Side-chain swaps in a minibinder against an antibiotic biosynthesis monooxygenase

The target, an antibiotic biosynthesis monooxygenase from Alphaproteobacteria: MTAIGIIATLRVQPGKEEAFEGVFAELAAAVNANEAGNSFYKLFRTEAAGVYKVMECYDNEAAVEAHRASEHFRSLGAKLGPCLAGAPEIEKLTGA

The starting design, an 80-residue minibinder: SRPFTPAEEERFDLSWFQDHTDLLLIFLAGTQDGSPEEQALRRAGIADFEREFAELAAKYPGSPLMKTIRRQRAELRRLQ

Folding the sequences together gives this model.
């Protein structure tokens, strides 16, 4: 398999942006420290208040599966959920 | 770029849906005792999930990749 790209759109409830960004920073640090198959994992603000993009790149589908199964994703994800204003949206991409 | 084979398309569709569903489950788990607004967003997400699940199950009825998605559906229903 070629590389896998993910762009996730996360909508955050008004007033919860600071908490969300803090927890996400912990998640990104854990991904960078523990996931050898991830080469990029960062949060971006958009022009729309409370709307964020996450950009991610993995070596292959197995690396994506490892990310989903990780303790840090599951534990820190549980802290992110209360901040969200809806189901996240994703685009999944294959490397050229 | 070349067009996907039917098997590649199946894997892409189902892996996308697995990933999307995991994020939906995070949202649902975090909002179980939520405000009326959060409850409405939960209902919308669940309805969208069930619509897409039905489409994918019809499109790929015997796919072994549907096994994970059926487990995710069971968890989603537990969180309703």
């Amino acid at each position: 398999m070629t590389a896998i790209g993910i762009i996730a759109t996360l909508r955050v409830q008004p007033g919860k942006e600071e908490a969300f960004e803090g927890v996400f920073a912990e998640l990104a640090a854990a991904v960078n420290a523990n996931e050898a198959g991830n080469s990029f994992y960062k949060l971006f603000r958009t022009e729309a208040a409370g709307v964020y993009k996450v950009m991610e790149c993995y070596d292959n589908e197995a690396a994506v599966e490892a990310h989903r199964a990780s303790e840090h994703f599951r534990s820190l994800g549980a802290k992110l959920g209360p901040c969200l204003a809806g189901a996240p949206e994703i685009e999944k991409l294959t490397g050229a | 770029s070349r067009p996907f084979t039917p098997a590649e398309e199946e894997r892409f569709d189902l892996s996308w849906f697995q990933d999307h569903t995991d994020l939906l489950l995070i949202f649902l788990a975090g909002t179980q005792d939520g405000s009326p607004e959060e409850q409405a967003l939960r209902r919308a997400g669940i309805a969208d999930f069930e619509r897409e699940f039905a489409e994918l199950a019809a499109k790929y009825p015997g796919s072994p990749l549907m096994k994970t998605i059926r487990r995710q559906r069971a968890e989603l229903r537990r969180l309703q």

The site centred on the target's loop from L84 to P88 and the following strand, which carries I90, K92 and T94. Binder helix 1 lay along this stretch and reached the target's helical residues R68, F73 and G77, while helix 2 met target Q13 and A85. All structures and binding outcomes here were predicted, and none was measured. Each candidate was made from, and compared with, the best so far, called the working design.

1. H20K replaced a helix 1 histidine that hydrogen-bonded to the backbone of target P88 and rested against I90. The candidate was inferior by the score and was dropped. It could not be placed reliably on the target, so no new contacts could be read.

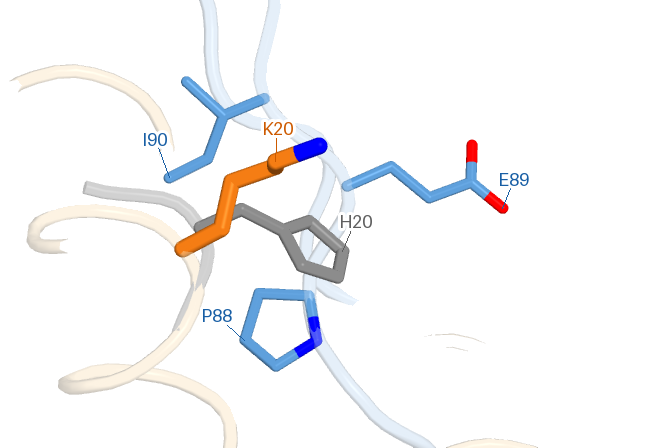
H20K beside target P88, E89 and I90, with the old side chain in gray, the new one in orange and target residues in blue. Here and below, any dashes link polar atoms that lie close in one sampled model; only those that persist from model to model count as bonds in the text.

2. W16T removed a helix 1 tryptophan that lay against target I90 and K92 and hydrogen-bonded to the I90 backbone. The modelled interface improved, and the swap was kept. Threonine touched only K92, and binder D22 stopped packing against target R68, so the contacts did not explain the gain.

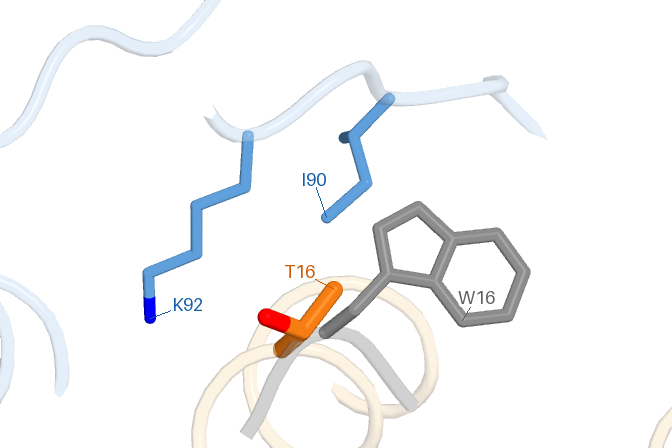
W16T with target I90 and K92.

3. S15Q lengthened a helix 1 side chain that hydrogen-bonded to target E61 and K92. This candidate was far inferior by the score, and serine stayed. No dependable binding pose emerged. Glutamine may have held its polar end too far out for those partners, though that is conjecture.

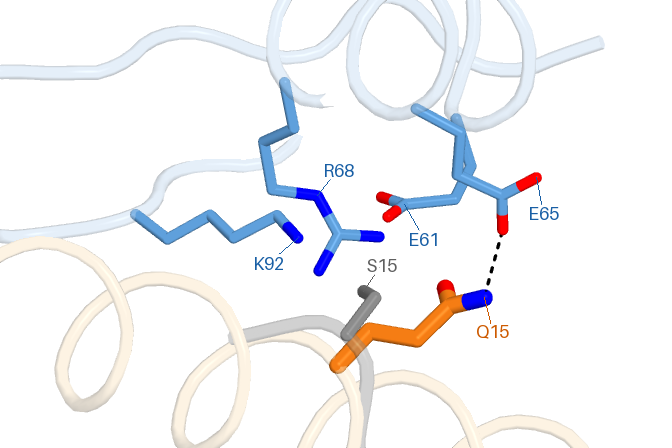
S15Q among target E61, E65, R68 and K92.

4. L41E put an acid in place of a helix 2 leucine that touched target G86. The modelled interface improved greatly, and E41 entered the working design. Glutamate kept the G86 contact and formed a salt bridge with target R11, while binder F27 gained contacts with target A85 and P88. Pairing with the arginine's positive charge was the likely benefit.

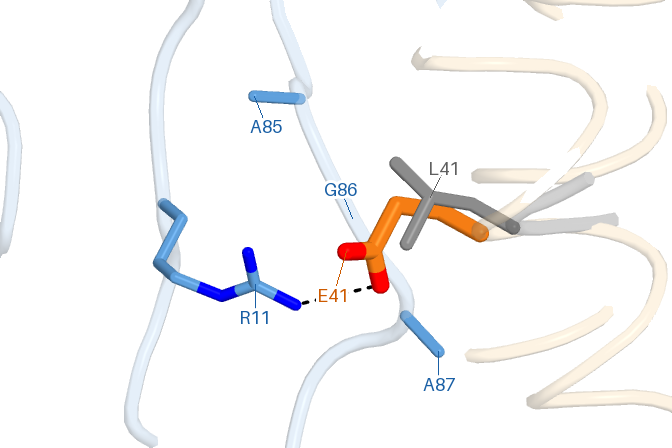
L41E with target R11, A85, G86 and A87.

5. L24V shortened a helix 1 leucine that only grazed target A87 and P88. The score was essentially unchanged, so leucine remained. Valine brushed the same pair just as lightly, suggesting that this position bore little load.

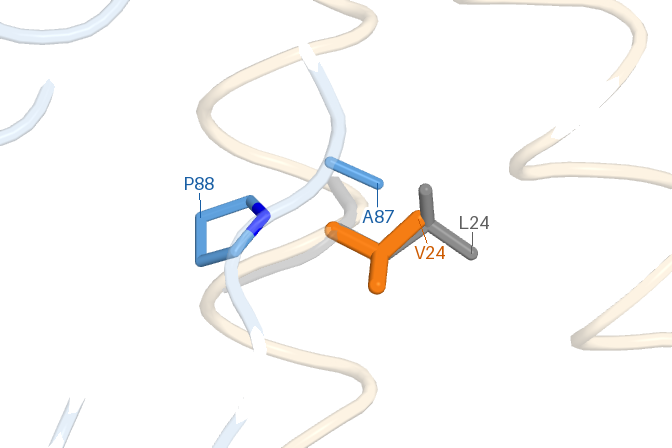
L24V next to target A87 and P88.

6. E38V exchanged a helix 2 glutamate that both hydrogen-bonded to and leaned on target Q13. The candidate was superior by the score and became the working design. Valine kept the packing without the hydrogen bond, and binder S15 lost its bond to target E61. Perhaps a neutral side chain was easier to shield from water here, but the contacts offered no clear reason.

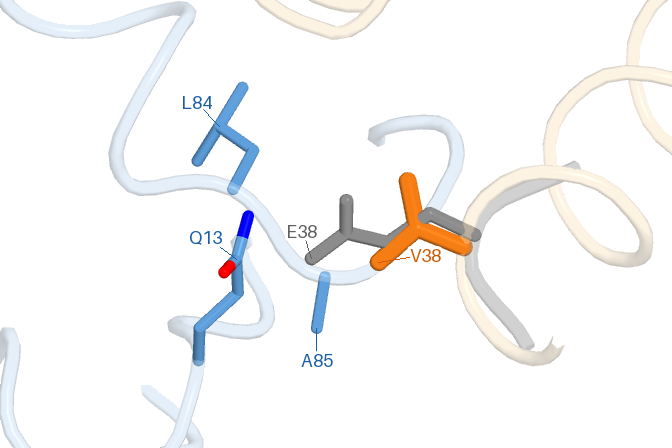
E38V near target Q13, L84 and A85.

7. S15L replaced the helix 1 serine, which now hydrogen-bonded only to target K92. The modelled interface held level, and the swap was not adopted. Leucine traded that bond for packing against target E61. Since leucine was tolerated, bulk alone probably did not account for the glutamine result, although the working design had changed in between.

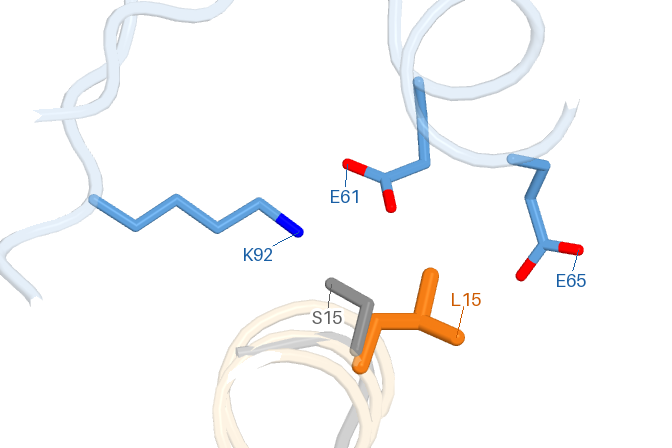
S15L with target E61, E65 and K92.

8. E41L restored the original leucine where glutamate had bridged to target R11 and touched A85 and G86. The modelled interface deteriorated, so glutamate stayed. Leucine kept both loop contacts but lost the bridge. Helix 1 contacts also shifted, with binder D22 losing its salt bridge to target R68. Read alongside candidate 4, this pointed to charge as the useful feature at binder position 41.

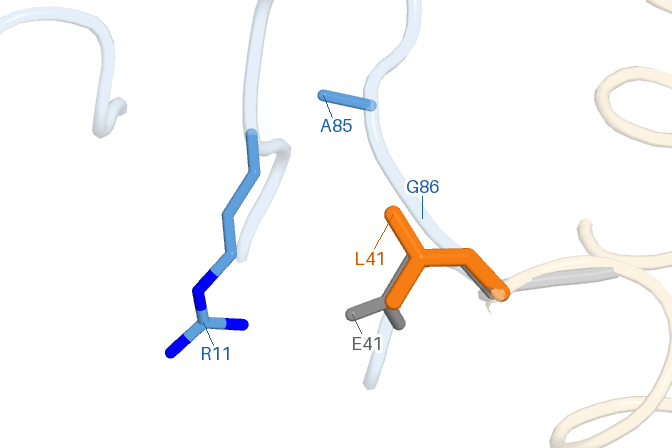
E41L beside target R11, A85 and G86.

9. H20R changed the histidine that bonded to the target P88 backbone and now lay against both E89 and I90. The candidate scored about the same and was set aside. Arginine retained only the I90 contact, and binder F27 lost touch with target P88. The backbone hydrogen bond appeared dispensable in this setting.

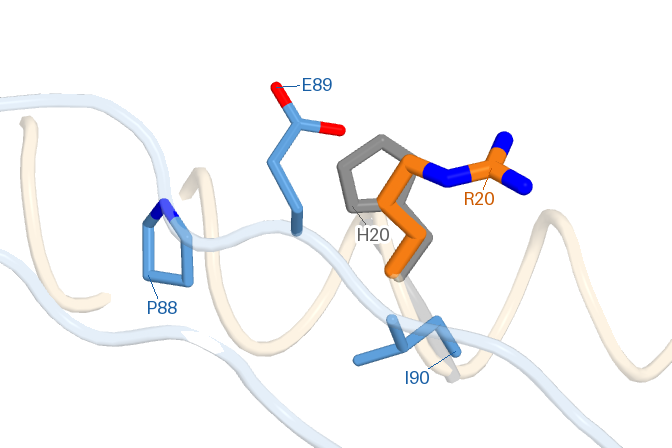
H20R alongside target P88, E89 and I90.

10. F27I took out the helix 1 ring that covered the target loop from L84 through P88. By the score the result was far inferior, and phenylalanine was retained. Isoleucine reached all of that stretch except A85, and binder S15 regained its bond to target E61. A flat ring probably fitted this loop, rich in small residues, more snugly than a branched side chain could.

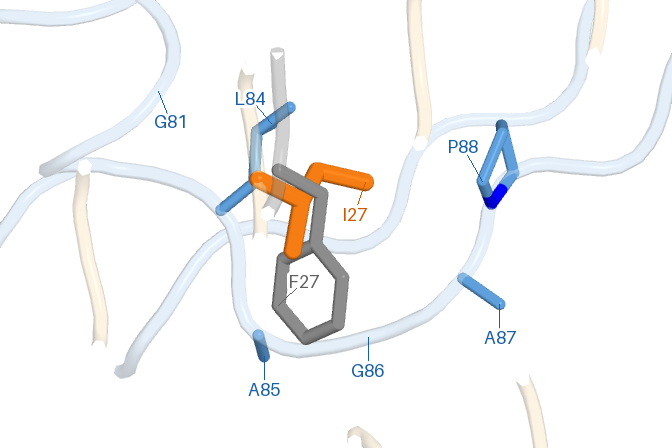
F27I with target G81 and the loop from L84 to P88.

11. F27Y added a hydroxyl to that same ring over target L84 to P88. The modelled interface deteriorated, though less than with isoleucine, and F27 stayed. Tyrosine preserved the loop contacts, but binder V38 parted from target Q13, and binder E41 from target G86. The ring shape seemed suitable, while accommodating the hydroxyl may have nudged helix 2.

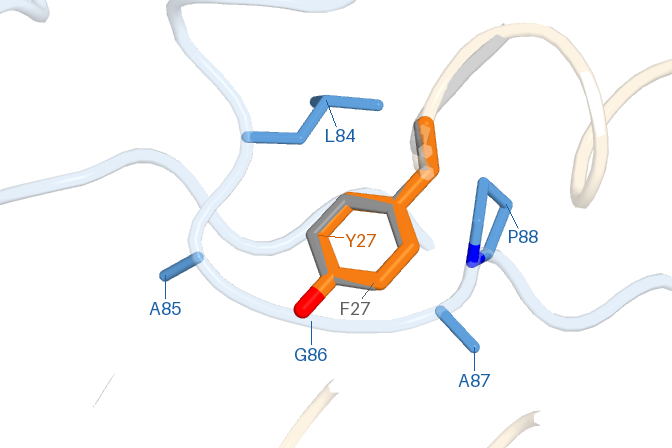
F27Y at the target loop from L84 to P88.

12. H20K was tried on the current working design, again replacing the histidine at target P88, E89 and I90. This time the score was comparable, and histidine remained. Like arginine, lysine touched only I90, and binder F27 lost its contact with target P88. The contrast with candidate 1 suggested that the swaps adopted since had made the interface less reliant on this histidine.

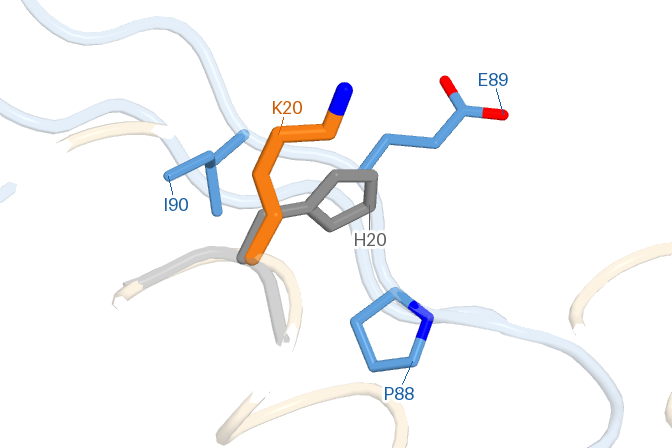
H20K with target P88, E89 and I90.

13. L56A trimmed a helix 2 leucine that had no lasting contact with the target. The modelled interface was about as good as before, and the swap was left out. Alanine likewise stayed clear of the target, which probably explained the indifference, although binder L23 lost its contact with target F73.

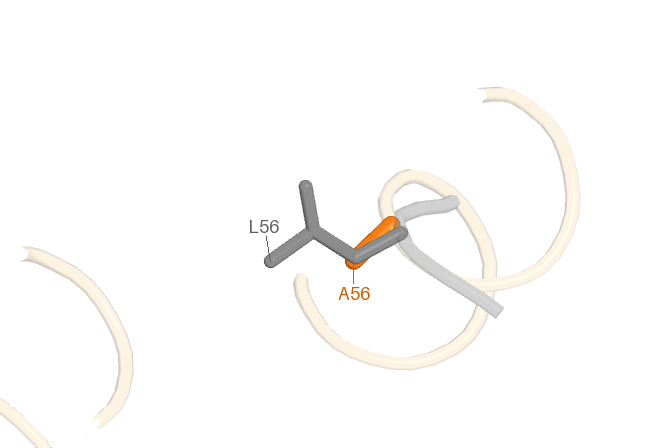
L56A, with no target residue near enough to be drawn.

14. Q18E placed a charge on a helix 1 residue that hydrogen-bonded to target R68. The candidate was on a par with the working design, which kept glutamine. The hydrogen bond became a salt bridge. Binder D19 and D22 already paired with that arginine, so another acid may have had little to add.

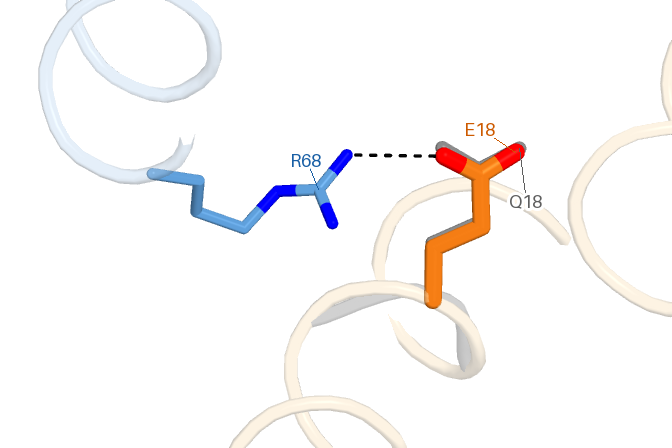
Q18E beside target R68.

15. D19F replaced a helix 1 aspartate that bridged to target R68 and K92 but sat near the like charge of target E61. The score hardly moved, and aspartate stayed. The ring lay against target I6, V64, H67, R68, F73 and I90. Binder R11 and S15 also picked up contacts with target E61, and binder T16 with target I90. New packing and relief from repulsion plausibly offset the lost salt bridges.

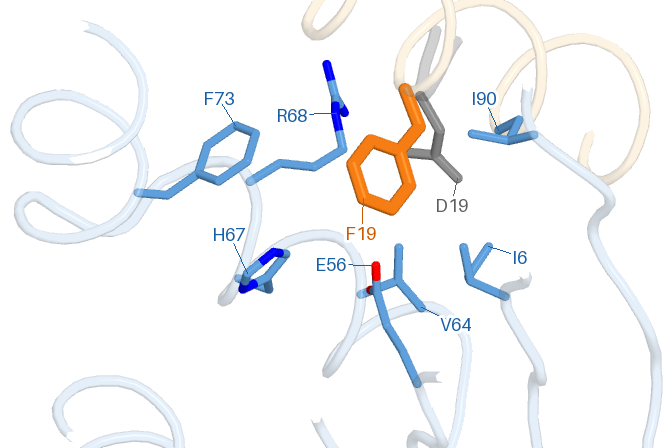
D19F among target I6, V64, H67, R68, F73 and I90.

16. H20V put a small branched residue in place of the histidine at target P88, E89 and I90. The modelled interface neither improved nor deteriorated appreciably, and the swap was not taken forward. Valine kept the E89 and I90 packing without the backbone bond, and binder F27 again lost target P88. Contact with I90, shared by every tolerated residue here, may have sufficed.

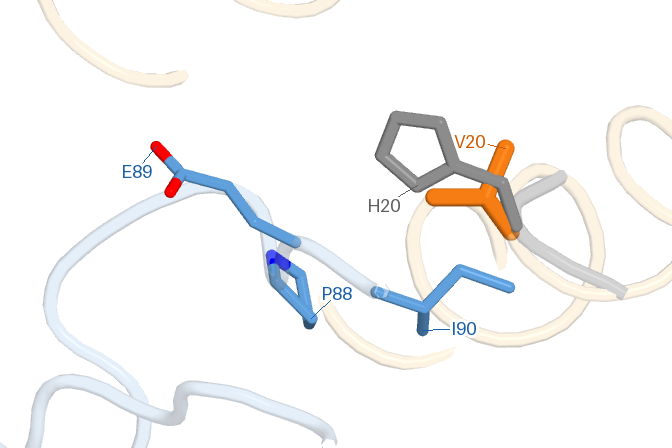
H20V next to target P88, E89 and I90.

The best design overall was candidate 6, carrying W16T, L41E and E38V. It was far superior to the start by the score, and its interface was predicted with confidence.

Its sequence: SRPFTPAEEERFDLSTFQDHTDLLLIFLAGTQDGSPEVQAERRAGIADFEREFAELAAKYPGSPLMKTIRRQRAELRRLQ

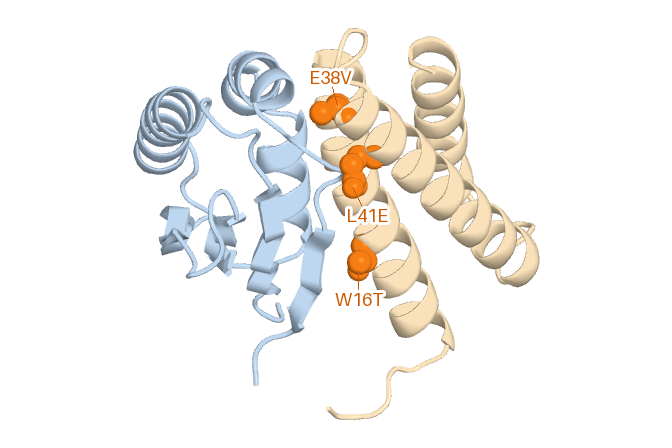
The final complex, with the target in pale blue, the binder in pale orange and side chains that differ from the start as orange spheres.

For this target, the predictions most clearly favored a phenylalanine at binder position 27, covering the target loop from L84 to P88, and a glutamate at 41, paired with target R11. They also preferred threonine to tryptophan at binder position 16 and valine to glutamate at 38, for less evident reasons. Binder F4, F12, L23 and I26 supplied further packing but were never varied.

Binder S15, Q18, D19 and D22 formed a polar network around target R68 and K92, where neither an extra acid nor added hydrophobic contact brought a predicted gain. Binder positions 24 and 56 tolerated smaller residues, while 20 accepted substitutes only in the improved design. In the binder, the predictions argued most strongly against isoleucine at 27 and glutamine at 15, and also against tyrosine at 27 and leucine at 41.